# Mutations at the interface between a minibinder and a YbaK-family domain

The target was a YbaK/aminoacyl-tRNA synthetase-associated domain-containing protein from Actinomycetes, possibly represented by a single domain. Its site comprised a short β-strand, the flanking loops, and a nearby helix end with its following loop.

Target sequence: MISVMNHSFALTPGEILSAKSIPFSAFEHVPIRTLDDIERELALPPELLLKTMAFRVADSHLVLAALPILSRVHYGRLARSVNVSRSLLRQAEEADLQELGMEPGGVSPLTRLPGVVVVFDSAVQRMDTVYCGSGRADATIKIKAGDLAAAVDARFAEIAH

Starting binder sequence: MDKDIRYIAYLIEDSQGIYTAQVVAKDKKGRTRIADEQPGLSEETARRVRRQYVEKYDRIDAQ

The predicted pose of the binder on its target:
Amino acid sequence: MISVMNHSFALTPGEILSAKSIPFSAFEHVPIRTLDDIERELALPPELLLKTMAFRVADSHLVLAALPILSRVHYGRLARSVNVSRSLLRQAEEADLQELGMEPGGVSPLTRLPGVVVVFDSAVQRMDTVYCGSGRADATIKIKAGDLAAAVDARFAEIAH
Amino acid sequence: MDKDIRYIAYLIEDSQGIYTAQVVAKDKKGRTRIADEQPGLSEETARRVRRQYVEKYDRIDAQ
């Protein structure tokens, strides 16, 4: 039986945290379709919400950018933070999210997929507890921001306007 | 219950696999408070309690 090889890249965000013995809570809710829906439809404190946006670098690797939900990503700063030309950076498509094992509306910075670069906006360094995607559209993870960043070896940069 | 209050039911699982069923009230200005909860539950019990909350709070939007 070779099932171990089949599961190494399929770990969900919650499984990644559990494997590292990192404390978190998972909030199950109605499925959300968009990041804008989270702010309006969930009764979670908006000042603690992170959004994670996925990008593809010119058919090369994926980038996950985590930032406060009320902020707007600055594409030029993001591109510089990962040392690529802005013209090579495009928003992830459904196939890219399937590669990450994530649903739209549930994108998470927590991945074990090799080669993915994770960038947190520098504002996250000043946060204590945050809510982030779980990989599923119907669940959200509550976790210490420092634990989240450490779990994925995130780099920090000013990537928001 | 105020007619401008929305109720949202959550099922919350911690890292130890212990569940809480929780109802949050949200007013028109986005302010929130916990309206009801039962912590320390198994998953099966928590799902039953959340269904009871949905029946009790007839304007629960999320569940």
């Amino acid at each position: 039986m070779i099932s171990v090889m089949n599961h190494s890249f399929a770990l969900t965000p919650g499984e990644i945290l559990s494997a590292k013995s990192i404390p978190f809570s998972a909030f199950e809710h109605v499925p959300i379709r968009t990041l804008d829906d989270i702010e309006r439809e969930l009764a979670l404190p908006p000042e603690l919400l992170l959004k994670t946006m996925a990008f593809r670098v010119a058919d090369s690797h994926l980038v996950l950018a985590a930032l406060p939900i009320l902020s707007r990503v600055h594409y030029g700063r993001l591109a510089r933070s990962v040392n690529v030309s802005r013209s090579l950076l495009r928003q992830a498509e459904e196939a890219d999210l399937q590669e990450l094992g994530m649903e739209p509306g549930g994108v998470s910075p927590l991945t074990r997929l090799p080669g993915v670069v994770v960038v947190f906006d520098s504002a996250v360094q000043r946060m204590d507890t945050v809510y982030c995607g779980s990989g599923r559209a119907d669940a959200t993870i509550k976790i210490k921001a420092g634990d989240l960043a450490a779990a994925v070896d995130a780099r920090f940069a000013e990537i928001a306007h | 219950m105020d007619k401008d209050i929305r109720y949202i039911a959550y099922l919350i699982e911690d890292s130890q696999g212990i569940y809480t069923a929780q109802v949050v009230a949200k007013d028109k200005k986005g302010r929130t408070r916990i309206a009801d909860e039962q912590p320390g539950l198994s998953e099966e019990t928590a799902r039953r309690v959340r269904r009871q909350y949905v029946e009790k709070y007839d304007r629960i939007d999320a569940q």

All structures and binding effects described here were predicted, and none was measured. The binder's first strand paired with the target strand, with backbone hydrogen bonds joining binder Leu11, Glu13 and the loop residue Ser15 to target Glu28, Ala26 and Phe24, respectively. Each variant was made from, and compared with, the best design so far, termed the working design.

## The binder's sheet and C-terminus

The mutation p.Thr32Glu replaced a third-strand threonine that rested against target Ala43. The variant underperformed in silico and yielded no reliable binding pose. A charged carboxylate may have been poorly suited to this small nonpolar patch.

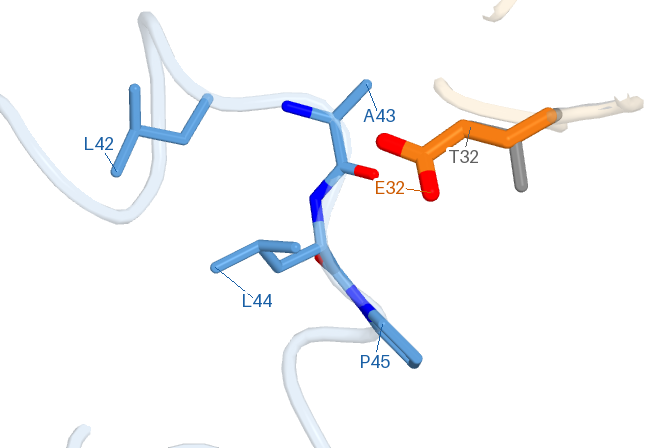
The mutation p.Thr32Glu is overlaid on the earlier pose near target Leu42 to Pro45, with the old side chain gray, the new one orange and target residues blue. Only one of the repeated predictions is pictured each time, with dashes for its possible hydrogen bonds; only those that persist from model to model count as bonds in the text.

In the first strand, p.Tyr10Ala was combined with p.Asp14Tyr. Binder Tyr10 lay against target Phe27, His29 and Leu44 and hydrogen-bonded to the Ala43 backbone, while binder Asp14 grazed target Phe24 and Ser25. The pair underperformed the working design in silico. Its placement was uncertain, plausibly through loss of the Tyr10 ring, although the mutations were not separated.

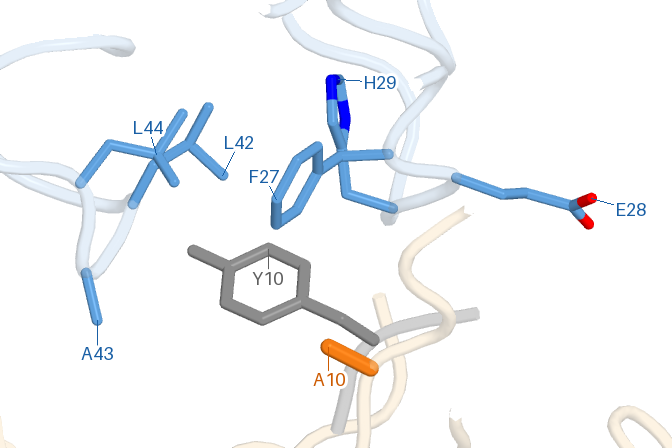
The mutation p.Tyr10Ala is overlaid on the earlier pose near target Phe27, His29, Ala43 and Leu44.

At the binder's C-terminus, p.Gln63Lys altered a residue in marginal contact with target Glu28, His29 and Val30. In silico, this variant underperformed. No dependable pose emerged, which such light contacts did not explain.

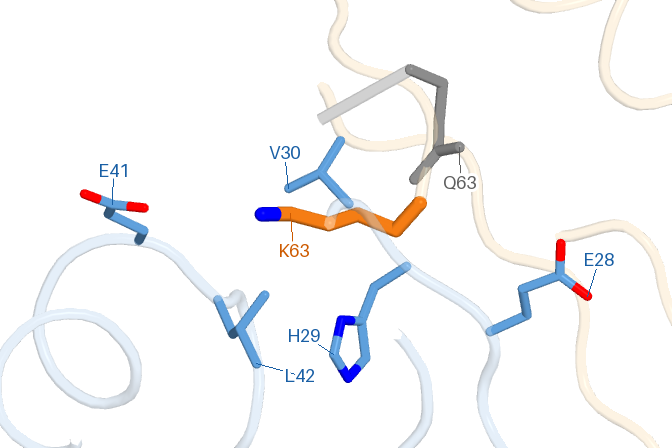
The mutation p.Gln63Lys is overlaid on the earlier pose near target Glu28, His29 and Val30.

The single mutation p.Tyr10Leu put an aliphatic side chain in place of the ring bridging target Phe27, His29 and Leu44. It underperformed in silico, and the binder could not be placed reliably. Hydrophobicity alone appeared insufficient, since leucine lacks tyrosine's flat face, reach and hydroxyl.

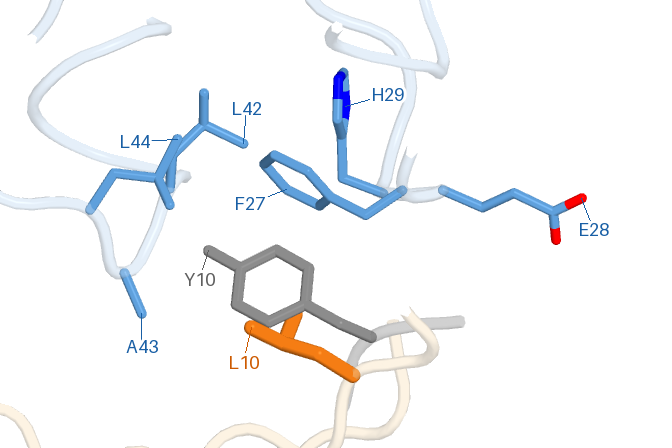
The mutation p.Tyr10Leu is shown with target Phe27, His29, Ala43 and Leu44.

## The binder helix opposite target Glu28

The helix mutation p.Arg50Tyr exchanged an arginine that formed a salt bridge with target Glu28. This variant outperformed the starting design in silico by a wide margin and became the working design. Binder Tyr50 only brushed target Glu28, His29 and Val30, and binder Thr32 lost its contact with target Ala43. The ring may have covered the edge of the strand pairing, but these contacts did not account for so large a gain.

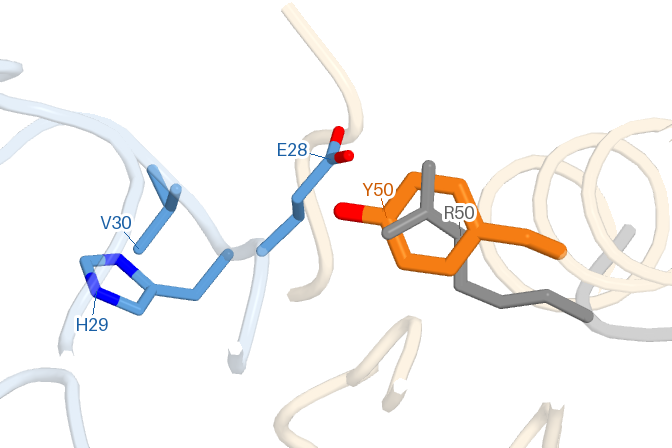
The mutation p.Arg50Tyr is shown with target Glu28, His29 and Val30.

Next, p.Tyr50His substituted a smaller, more polar ring for the tyrosine bordering target Glu28 to Val30. The variant greatly underperformed in silico. Binder His50 kept no persistent target contact, suggesting that size or hydrophobic surface mattered beyond aromaticity.

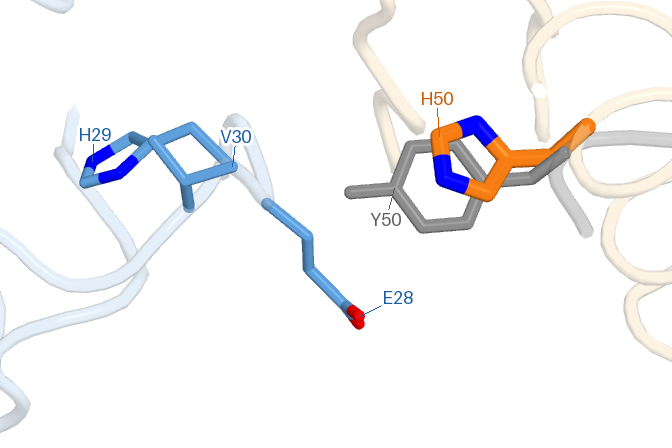
The mutation p.Tyr50His is shown with target Glu28, His29 and Val30.

The same tyrosine was changed by p.Tyr50Lys, alongside p.Asp61Arg at a helix position without stable target contact. Together they underperformed in silico. Neither new residue engaged the target steadily, although binder Ser15 gained packing against target Phe24. Loss of the ring was a plausible cause, but was not isolated.

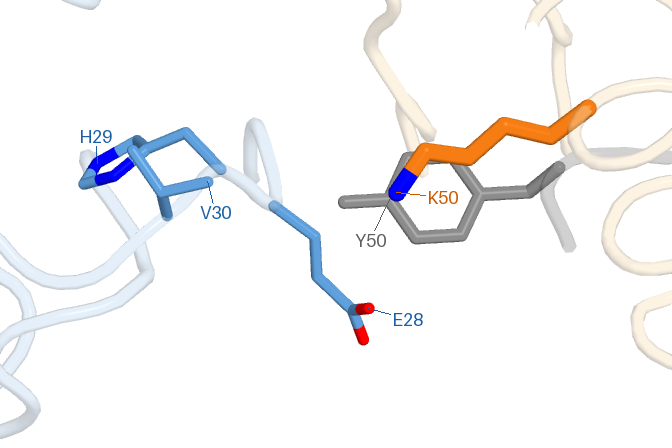
The mutation p.Tyr50Lys is shown with target Glu28, His29 and Val30.

## The paired strands and their neighbours

One variant combined p.Glu13Met with p.Lys26Arg. Binder Glu13 paired with the target Ala26 backbone, while second-strand Lys26 hydrogen-bonded to the backbones of target Glu39 and Leu42 and leaned on Ala43. The result was roughly level with the working design in silico and was not retained. Binder Met13 kept the pairing and added contact with target Phe24; binder Arg26 bonded to the backbones of target Arg40 and Leu42 and still met Ala43. Either long cation seemed able to serve the carbonyls at this helix end.

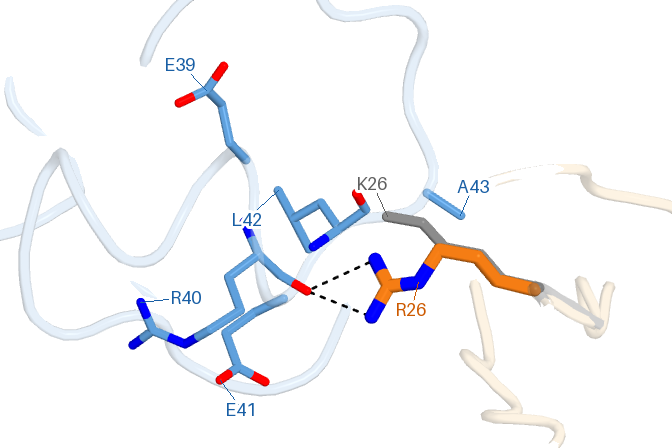
The mutation p.Lys26Arg is shown with target Glu39 to Ala43.

The mutations p.Leu11Ile, p.Ile12Leu and p.Ser15Phe were introduced together. Binder Leu11 paired with and lay against target Glu28, binder Ile12 contacted target Phe27, and binder Ser15 met target Pro23 and the Phe24 backbone. The combination underperformed heavily in silico, leaving no trustworthy pose. Altered branching in the strand or added bulk in the loop could have disturbed the pairing.

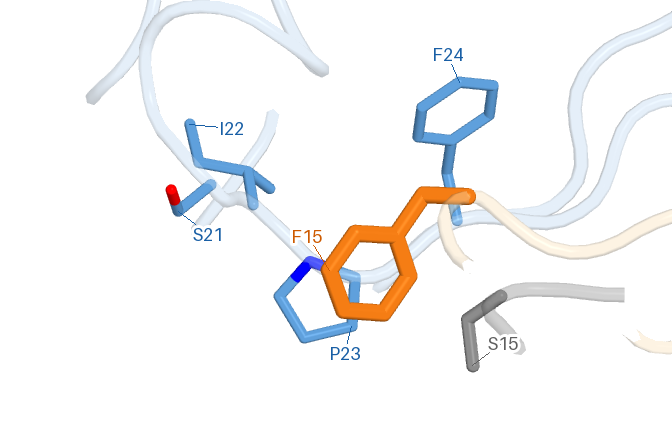
The mutation p.Ser15Phe is shown with target Ser21 to Phe24.

With p.Ile12Gln and p.Glu13Lys, the changes fell on the binder's contact with target Phe27 and its backbone partner for target Ala26. In silico, the variant underperformed by a large margin. Its binding geometry was unresolved, perhaps because a polar amide made a poor neighbour for the phenyl ring.

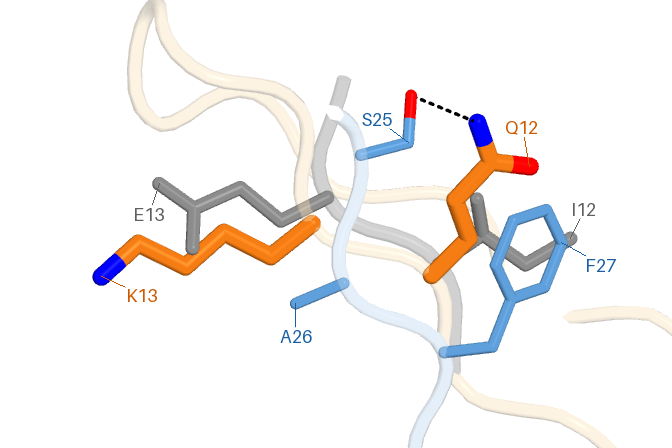
The mutations p.Ile12Gln and p.Glu13Lys are shown with target Ser25, Ala26 and Phe27.

The mutation p.Glu13Lys, opposite target Ala26, was then paired with p.Ala9Lys, at a position skimming target Glu28 and His29. This variant outperformed the working design in silico, and both lysines were carried forward. Contacts were unchanged, so any explanation, such as added positive charge suiting an acidic site, remained tentative. The tolerance of binder Lys13 here pointed to Gln12 as the likelier liability in the preceding variant.

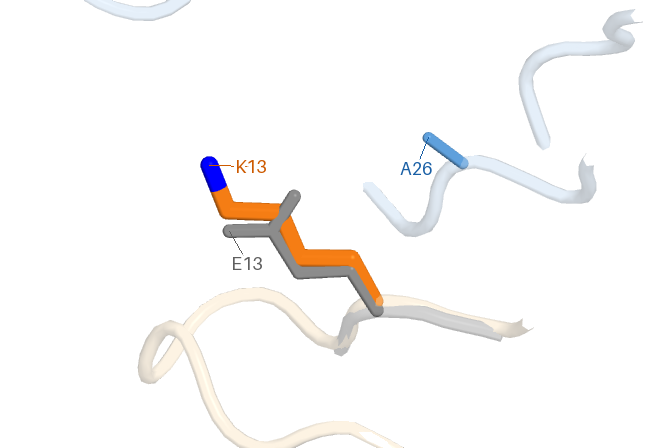
The mutation p.Glu13Lys is shown with target Ala26.

In p.Leu11Met, methionine replaced the leucine lying against target Glu28. Performance in silico was essentially unchanged, and leucine was kept. Binder Met11 preserved both the backbone bond and the packing, suggesting that a flexible nonpolar chain of similar size sufficed.

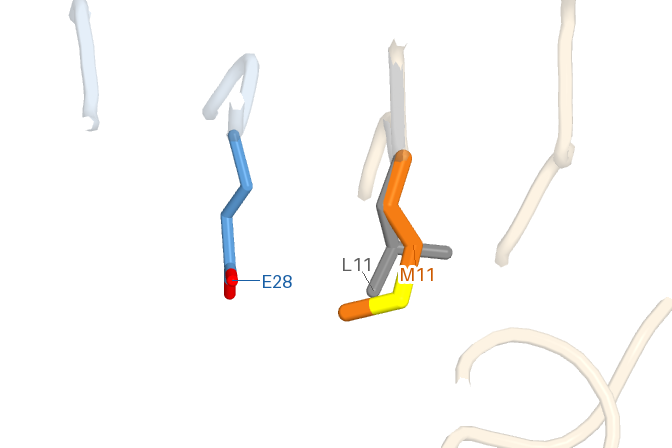
The mutation p.Leu11Met is shown with target Glu28.

The pair p.Leu11Tyr and p.Ser15Leu enlarged the binder residues facing target Glu28 and target Pro23 and Phe24, respectively. It strongly underperformed in silico and gave no well-defined complex. Crowding at either end of the paired segment was possible, though neither mutation was tested alone.

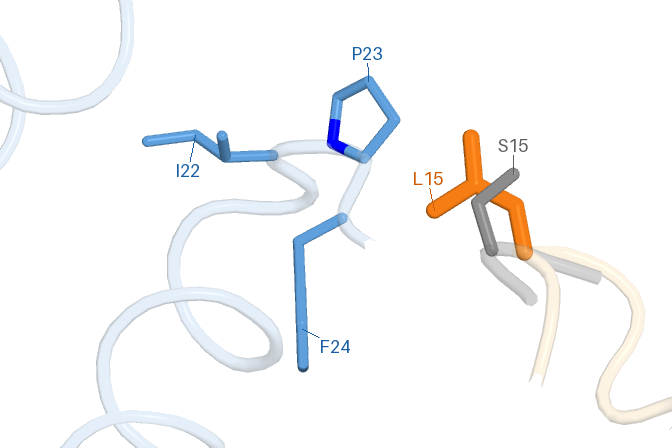
The mutation p.Ser15Leu is overlaid on the earlier pose near target Ile22, Pro23 and Phe24.

## The binder helix and the start of the first strand

The mutation p.Arg47His replaced the helix arginine that was salt-bridged to target Glu28. The variant underperformed in silico. Binder His47 scarcely reached that glutamate, although binder Tyr10 gained packing against target Leu44. A shorter, mostly neutral side chain probably could not sustain the charge pair.

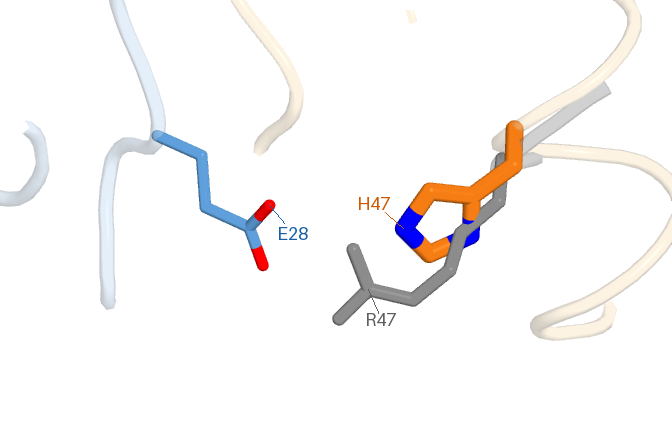
The mutation p.Arg47His is shown with target Glu28.

Another variant carried p.Lys9Arg, p.Leu11Glu and p.Tyr50His. Binder Lys9 and Tyr50 lightly touched target Glu28 and His29, and binder Leu11 paired with that glutamate. In silico it underperformed severely, with no credible pose. Binder His50 had already been unfavourable alone, and binder Glu11 may have added repulsion from target Glu28.

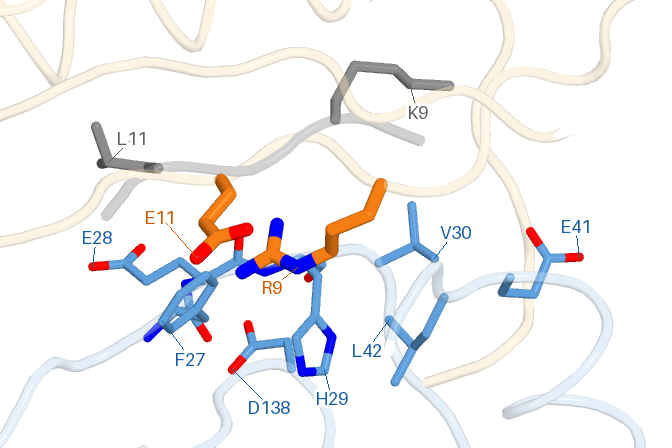
The mutations p.Leu11Glu and p.Lys9Arg are overlaid on the earlier pose near target Phe27 to Val30.

The mutations p.Met1Gln, p.Ile8Val and p.Val54Arg were made together. Binder Ile8 sat against target Glu41 and Leu42, whereas binder Met1 and Val54 had no lasting target contact. The variant outperformed the working design in silico and replaced it. Binder Val8 settled against target Leu42 and Ala43, binder Arg54 grazed target Val30, and binder Gln1 remained unengaged. Binder Arg6 lost its contact with target Arg40. A closer fit of valine or added positive charge could have helped, but their effects were not separable.

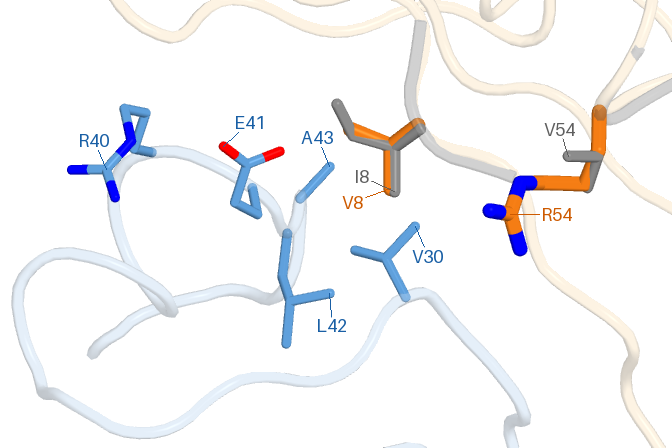
The mutations p.Ile8Val and p.Val54Arg are shown with target Val30 and Arg40 to Ala43.

The loop mutation p.Asp4Asn and helix mutation p.Ala46Gly changed binder residues lacking consistent target contact. The variant approximately matched the working design in silico and was set aside. Neither replacement engaged the target, which probably explained the neutral result.

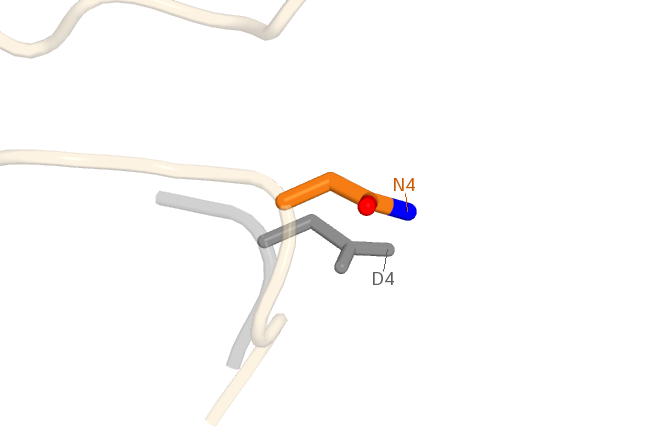
The mutation p.Asp4Asn is shown, with no target residue near enough to draw.

In the first strand, p.Lys9Trp, p.Tyr10Ile and p.Lys13Glu were combined. The old residues respectively skirted target Glu28 and His29, bridged target Phe27, His29, Ala43 and Leu44, and paired with target Ala26. This set substantially underperformed in silico. Binder Trp9 made only glancing contacts and Glu13 kept its backbone bond, but Ile10 retained only target Phe27. Packing of binder Val8 on target Leu42 and binder Lys26 on target Ala43 also disappeared. Removing tyrosine probably loosened the hold on this loop, although the other mutations may have contributed.

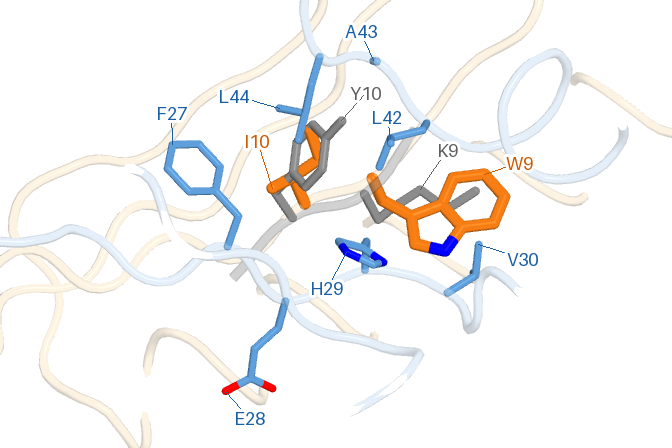
The mutations p.Tyr10Ile and p.Lys9Trp are shown with target Phe27 to Val30 and Leu42 to Leu44.

The helix mutations p.Arg47Glu and p.Arg54Glu reversed the charges of residues that salt-bridged to target Glu28 and brushed target Val30, respectively. The variant underperformed in silico. Neither new glutamate held a target contact, the binder shifted, and binder Leu11 no longer lay against target Glu28. Replacing attraction to that carboxylate with repulsion was a likely reason.

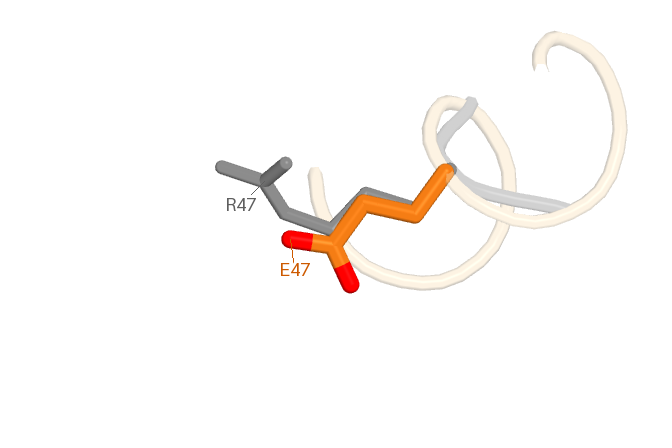
The mutation p.Arg47Glu is shown with the earlier binder overlaid on the new pose and no target residue near enough to draw.

## The complete interface

The best design overall carried p.Met1Gln, p.Ile8Val, p.Ala9Lys, p.Glu13Lys, p.Arg50Tyr and p.Val54Arg. It far outperformed the starting binder in silico, and its interface was predicted with confidence.

Final binder sequence: QDKDIRYVKYLIKDSQGIYTAQVVAKDKKGRTRIADEQPGLSEETARRVYRQYREKYDRIDAQ

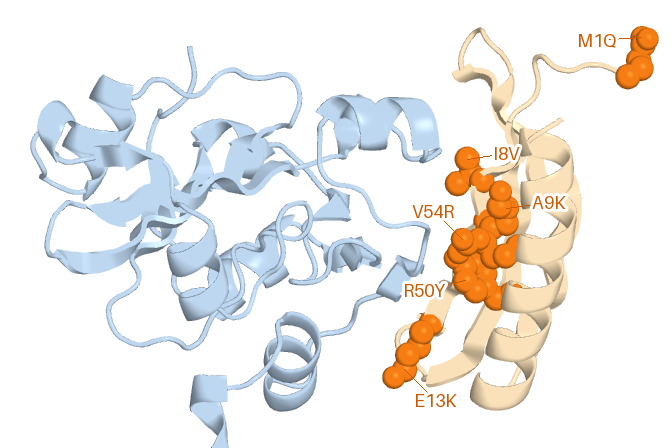
The final complex is shown with the target pale blue, the binder pale orange and side chains that differ from the start as orange spheres.

The predictions favoured a binder that paired its backbone with target Phe24, Ala26 and Glu28 through positions 15, 13 and 11. Along this binder segment, they favoured Tyr10 to bridge the target's strand and loop, nonpolar Ile12 against target Phe27, and leucine or methionine at position 11. Small Ser15 was retained, whereas position 13 accepted varied side chains. Target Ala43 was covered by binder Val8 and Val24, with lysine or arginine at binder position 26 bonding to the adjacent target backbone. On the binder helix, the preferred residues were Arg47, salt-bridged to target Glu28, and Tyr50, the only individually isolated gain.

The predictions disfavoured replacing either of these tyrosines, placing glutamate at binder position 32 or lysine at 63, and exchanging Arg47 for histidine. Less certainly, because the evidence came from combined mutations, they argued against bulk at binder position 15, a polar residue at 12, and acidic side chains facing target Glu28.